# Interface mutations in a minibinder against a DUF6017 domain-containing protein

The target was a DUF6017 domain-containing protein from Bacillota.

Target sequence: MSLTEMESYRDLILENIEYDHLCREFTSCRENLDEIVELMVETVCAKRKTTRITGSDFPHEVVRSRFLKLDSSHIEFVMECLHNNTTQVRNMKQYLLTVLFNAPTTMSNHYTAQVNHDLYGEAAR

Starting binder sequence: DAERREIIFHKASRILKPFYKAADTVFEQALAAAGGDAAEDAEIYRRHEQIMGRYFRDFLAIVQNN

A model of the two together, with the target as the first chain:
């Protein structure tokens, strides 16, 4: 991966997550935000067949595609996970990879449940 | 003041975006489950329009109340 190609992916990731707005929101934990961004760039630019997420190997193209689709809402969710985590993290890189990789699914499940509640209300449908 | 308004718009968008995405997911899953039944499809489209309108109003409320 050329340096120019890496910078192009970095610019795309920064645009996708709306980095300038996130910086203004997370001024006190800017370092955590920047660590997430660097991990995303490293992952997207990696040249390998598989990427290991929490003990499971995934085709790298799947991981890359998912990371390129992450937006500001996903990053905010990940930042909240970091803030609310009361356990010691033995491997921060693997923790962040896992939370980033799963964020679209975890958020989708949470908000799908909320939408169903809003559509149908009470427990009886 | 212009900067503050941009921050509020961005925050409102960030809050509502996952609800919009989830509403689209519920809509697609409901259509798949209906199996092409015309009456069920019509009701699914109506509910989707209703909930999307609700979330757009919630977006506007956040912008107006901040």
């Amino acid at each position: 991966m050329s340096l120019t190609e890496m910078e192009s992916y970095r610019d795309l990731i920064l645009e996708n997550i709306e980095y300038d707005h996130l910086c203004r929101e997370f001024t006190s934990c800017r370092e955590n935000l920047d660590e997430i961004v660097e991990l995303m760039v490293e992952t997207v630019c990696a040249k390998r067949k598989t990427t290991r997420i929490t003990g499971s190997d995934f085709p790298h193209e799947v991981v890359r595609s998912r990371f390129l689709k992450l937006d500001s809402s996903h990053i905010e969710f990940v930042m909240e996970c970091l803030h609310n985590n009361t356990t010691q993290v033995r491997n921060m890189k693997q923790y962040l990879l896992t939370v980033l990789f799963n964020a679209p699914t975890t958020m989708s499940n949470h908000y799908t449940a909320q939408v169903n509640h809003d559509l149908y209300g009470e427990a009886a449908r | 003041d212009a900067e503050r308004r941009e921050i509020i718009f961005h925050k409102a968008s960030r809050i509502l975006k996952p609800f919009y995405k989830a509403a689209d997911t519920v809509f697609e899953q409901a259509l798949a489950a209906a199996g092409g039944d015309a009456a069920e499809d019509a009701e699914i489209y109506r509910r989707h329009e209703q909930i999307m309108g609700r979330y757009f109003r919630d977006f506007l409320a956040i912008v107006q109340n901040n």

None of the binders described here was made or assayed, and all structures and effects on binding are predictions.

## Binder position 10 and target residues E18 and H21

In the first step, it would seem that H10S, in the binder's first helix, left predicted affinity lower than that of the starting design, which served as the reference. H10 had formed a hydrogen bond with target E18 and rested against both E18 and H21. The serine variant could not be placed reliably on the target, so its contacts are unknown, but so short a side chain plausibly fell short of these residues.

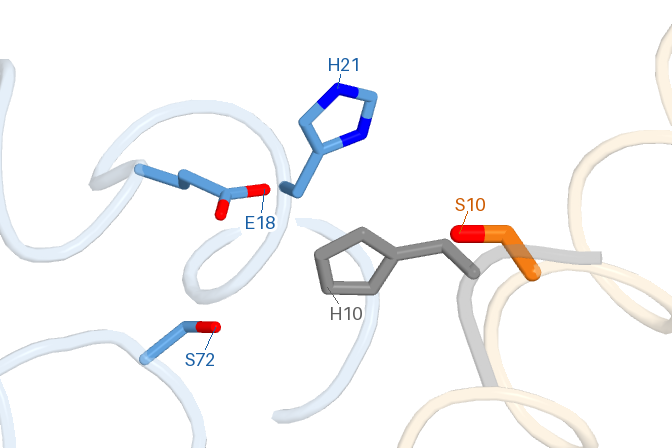
H10S is shown near target E18, H21 and S72, with the old side chain in gray, the new one in orange and target residues in blue. Here and below, any dashes link polar atoms that lie close in one sampled model; some don't hold up in repeat predictions, and the text doesn't count them.

In the next step, H10N lowered predicted binding. Asparagine can mimic some of the hydrogen bonding of histidine, but it has no ring to lay against target E18 and H21. Again no dependable pose emerged, and the mutation was set aside.

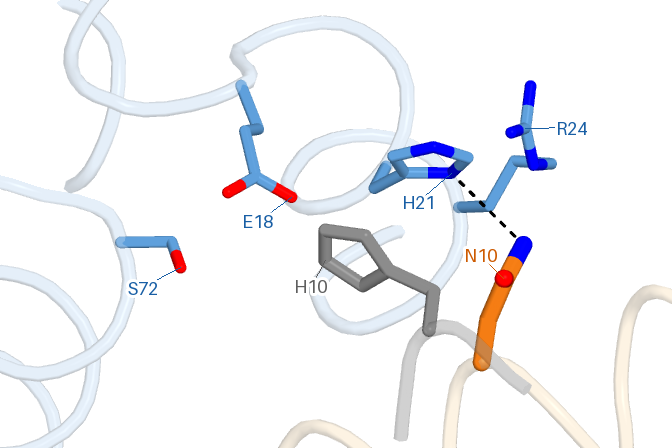
H10N is shown with target E18, H21, R24 and S72.

The H10T change seemed to hurt modelled binding, and it too left the binder's placement uncertain. Three small polar residues had now failed to replace histidine, which suggested that the reach and flat surface of its ring mattered beside target E18 and H21. The reference kept H10.

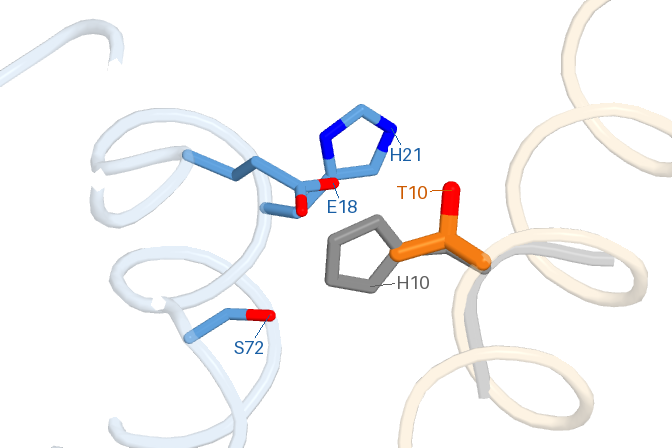
H10T is overlaid on the earlier design's pose, with target E18, H21 and S72.

## The first helix opposite target S73, Y111 and V115

The next mutation to consider was P18N, which greatly helped predicted binding. Proline had lain against target Y111; asparagine preserved that contact and added a hydrogen bond to target S73. Nearby, binder K11 came against target E76, and binder R14 gained a hydrogen bond to target S72. Proline lacks the backbone amide hydrogen that a regular helix requires, so its removal may have let the first helix sit better on the target. This variant became the reference.

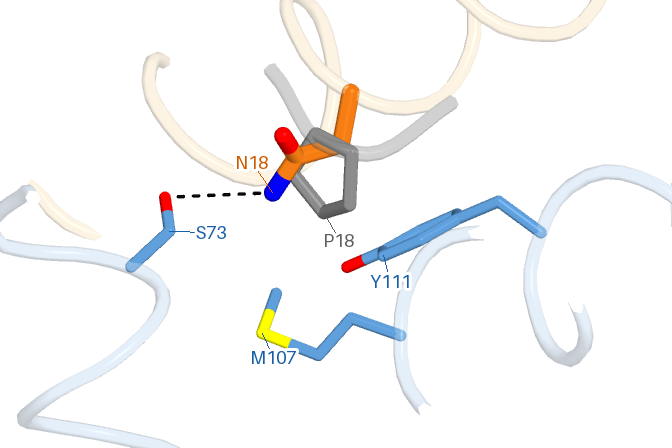
P18N is shown with target S73, M107 and Y111.

In comparison to the reference, the binder carrying A23W showed a large loss of predicted affinity. Alanine had only grazed target V115, whereas tryptophan lay against both V115 and L119. The added contact brought no benefit, perhaps because the bulky indole hindered close approach to the target helix. A23 was retained.

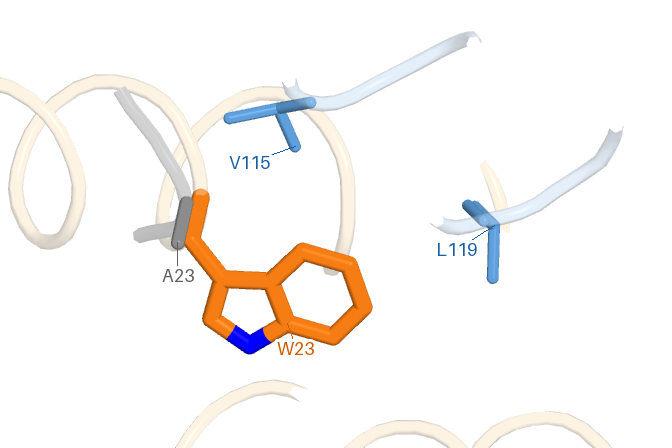
A23W is shown with target V115 and L119.

## Basic side chains on the two binder helices

What was modelled in this step was K11R, and it appeared to leave binding essentially unaffected. Lysine had contacted target E76 and formed a salt bridge with it, while arginine paired with target E25 and E80 instead. This acidic region apparently offered alternative partners for a positive charge, and the reference kept lysine.

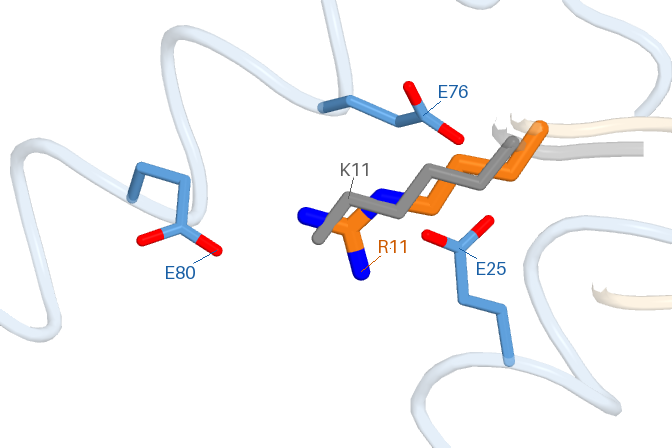
K11R is shown with target E25, E76 and E80.

It would seem that R47K, in the second helix, left predicted affinity about where it was. Lysine still leaned on target Y120 but lacked the arginine's hydrogen bond to the backbone of target L119, and binder K11 lost its packing against target E76. Neither interaction appeared decisive. The mutation was not carried forward.

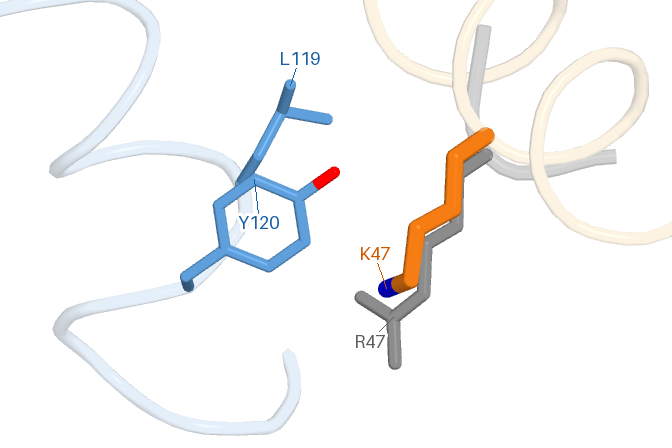
R47K is shown with target L119 and Y120.

## The surface around target Y111

Here N18S kept computed binding roughly steady. Serine maintained the contact with target Y111 without the hydrogen bond to target S73. The earlier gain from P18N therefore probably owed more to removing proline than to that particular bond. Asparagine stayed in the reference.

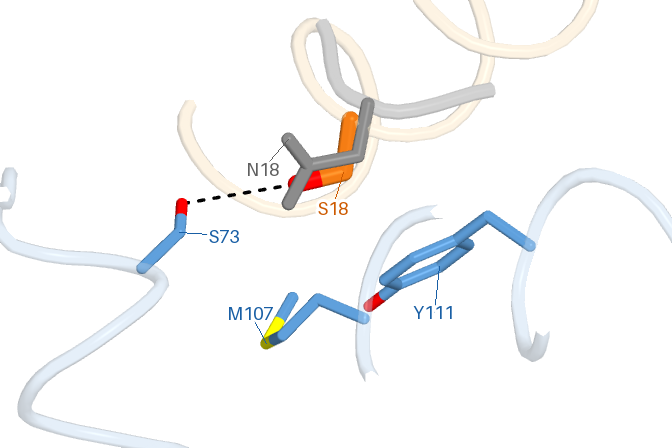
N18S is shown with target S73, M107 and Y111.

The F19W change seemed to hurt predicted binding severely. Phenylalanine had nestled against target Y111 and Q114, and tryptophan touched both while also reaching V115. Binder R14, however, lost its hydrogen bond to target S72. The larger ring may have shifted the first helix, and F19 was kept.

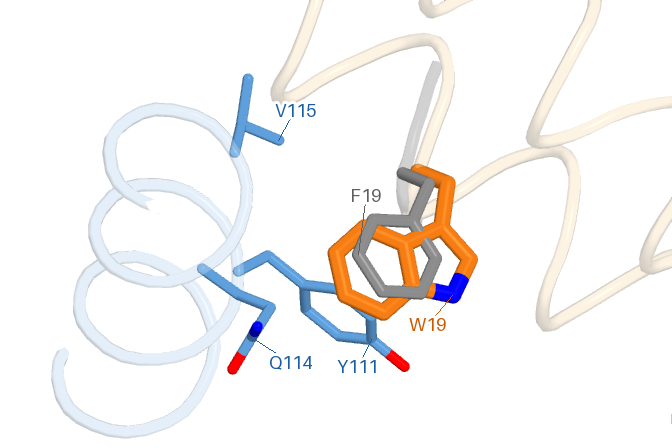
F19W is shown with target Y111, Q114 and V115.

The following step concerned I15R, which helped predicted binding. Isoleucine had made only marginal contact with target Y111, and arginine found no lasting partner on the target. Elsewhere, binder K11 shifted its packing from target E76 to E25, binder N18 gained a hydrogen bond to target Y111, and binder H10 lost its hydrogen bond to target E18. These contacts did not clearly explain the gain, although extra positive charge near an acidic surface may have contributed. I15R joined P18N in the new reference.

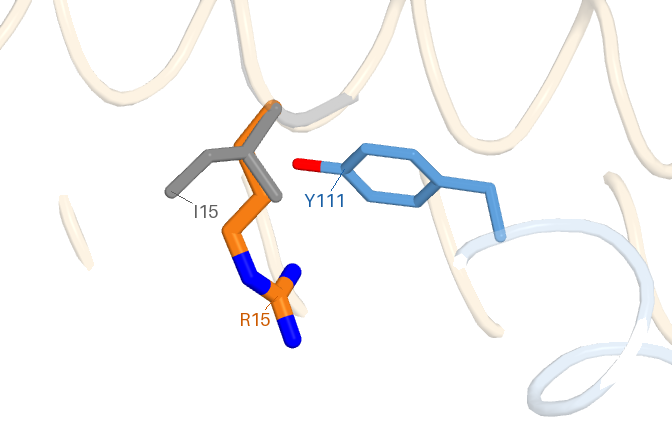
I15R is shown with target Y111.

## The first helix opposite target R24, E25 and E76

In comparison to the reference, the binder carrying R14A showed little change in predicted affinity. Arginine had formed salt bridges with target E25 and E76 and lain against S72, whereas alanine merely brushed S73. Binder I7 gained contact with target H21, and binder H10 regained its hydrogen bond and packing with target E18, while binder N18 lost its bond to target Y111. Either the salt bridges contributed little or the new contacts offset their loss. The reference was unchanged.

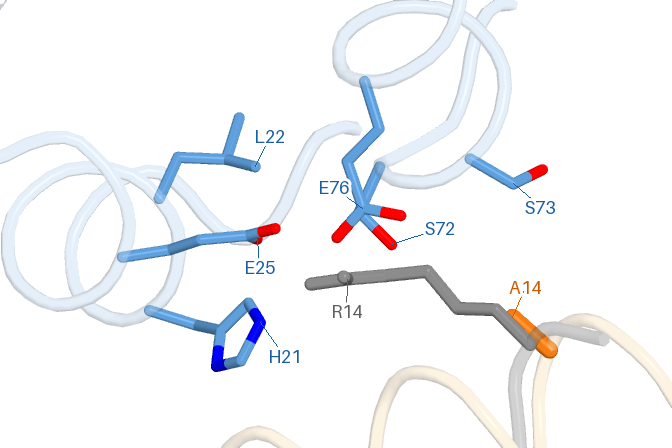
R14A is shown with target H21, L22, E25, S72, S73 and E76.

What was modelled next was E3Q, and it appeared to leave binding much as it was. Both glutamate and glutamine only skimmed target R24, so the charge at this end of the helix seemed to matter little. The hydrogen bond from binder N18 to target Y111 again disappeared without evident cost. E3 was retained.

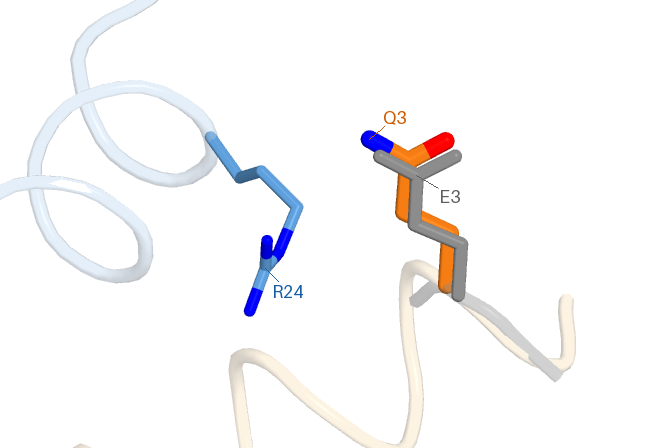
E3Q is shown with target R24.

## The second helix opposite target V115 and D118

It would seem that Y55S left predicted affinity far lower. Tyrosine had rested against target V115 and D118 and hydrogen-bonded to D118, but serine held no stable contact. Binder V26 also parted from target N116, and hydrogen bonds were lost from binder N18 to target Y111 and from binder R47 to the target L119 backbone. New salt bridges from binder R15 to target E76 and E80, and contact between binder F19 and target V115, evidently did not compensate. The mutation was discarded.

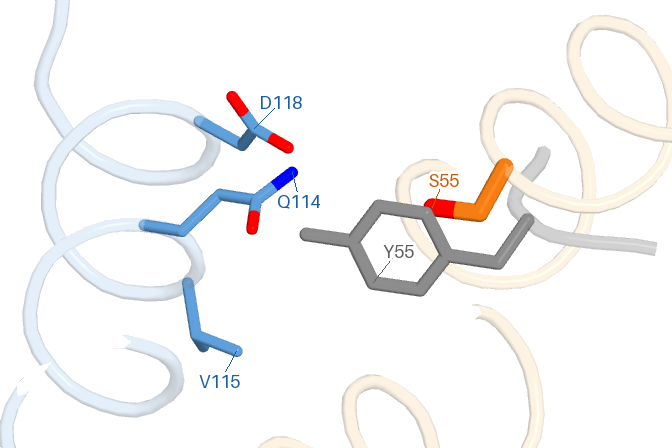
Y55S is shown with target Q114, V115 and D118.

At the same position, Y55I lowered predicted binding, though less sharply. Isoleucine likewise failed to engage the target steadily, and the same contacts of binder N18, V26 and R47 were lost, although R47 now lay against target L119. Hydrophobic bulk may have filled part of the tyrosine's role, but it supplied neither the reach nor the hydroxyl to meet target D118. Y55 remained.

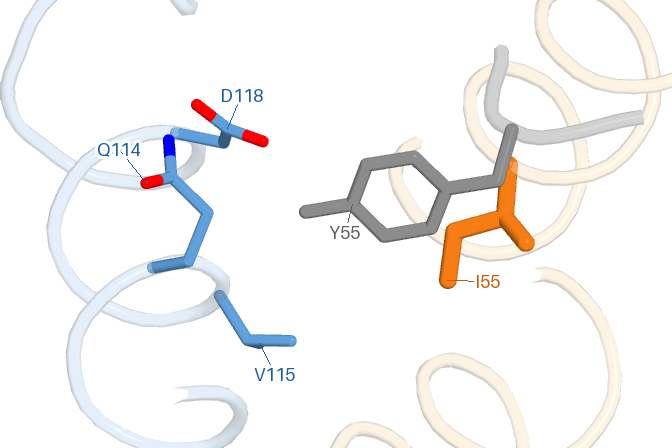
Y55I is shown with target Q114, V115 and D118.

## Binder position 14 and the target's D71 to E76 segment

The R14Y change seemed to help predicted binding. Tyrosine gave up the salt bridges to target E25 and E76 and the contact with S72, instead hydrogen-bonding to target E18 and settling against D71 and S73. Binder I7 moved from target R24 to H21, binder H10 recovered its bond and packing with target E18, and binder N18 lost its bond to target Y111. Because R14A had produced similar neighbouring changes without a gain, the tyrosine's own contacts were the likelier cause. R14Y was added to the reference.

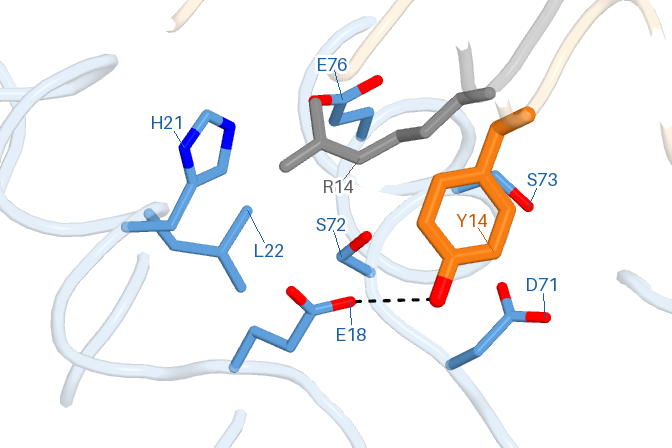
R14Y is shown with target E18, H21, L22, D71, S72, S73 and E76.

## Binder position 26 and the target's C-terminal helix

The next case was V26Y, which greatly hurt predicted binding. Valine had fitted against target V115 and N116, whereas tyrosine extended to target L119 and Y120 and hydrogen-bonded to the latter. Binder A23 lost contact with target V115, as did binder R47 with target Y120. The large ring probably disturbed the fit of its neighbours, and V26 was kept.

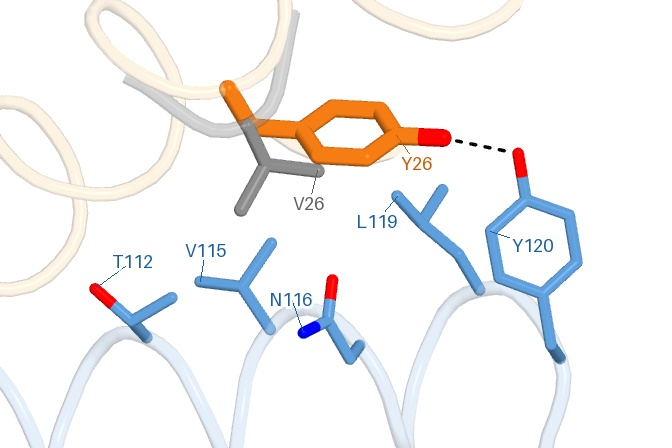
V26Y is shown with target T112, V115, N116, L119 and Y120.

## The interface as a whole

The best design carried I15R, P18N and R14Y. It was predicted to bind far better than the starting design, and its interface was modelled with confidence.

Final binder sequence: DAERREIIFHKASYRLKNFYKAADTVFEQALAAAGGDAAEDAEIYRRHEQIMGRYFRDFLAIVQNN

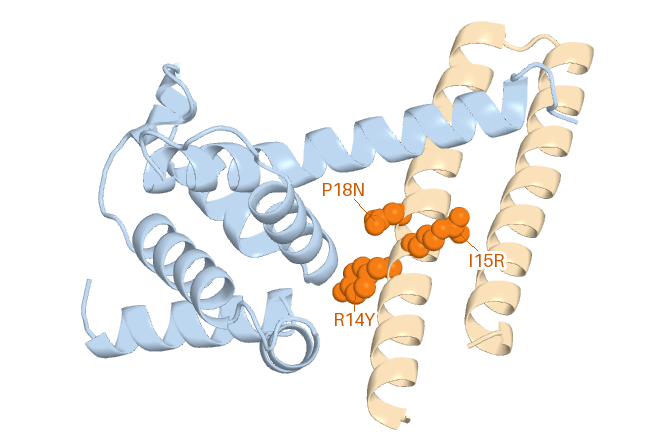
The final complex is shown with the target in pale blue, the binder in pale orange and the side chains that differ from the start as orange spheres.

Around target E18, H21, D71 and S73, the predictions favored polar rings able both to pack and to hydrogen-bond, namely histidine at binder position 10 and tyrosine at 14. At position 18 they favored asparagine or serine over proline, and at 15 arginine over isoleucine, for reasons that remained unclear. Along the target helix from Y111 to Y120, they favored phenylalanine at binder position 19, compact side chains at 23 and 26, and tyrosine at 55 to reach target V115 and D118. Binder I51 and R54 also met target D118, and binder E6 paired with target R24, but these were not varied. Positions 3, 11 and 47 tolerated conservative substitutions.

The predictions argued against small polar residues at binder position 10, against shortening Y55, and against larger aromatic side chains at 19, 23 or 26, where new contacts came with much weaker computed binding.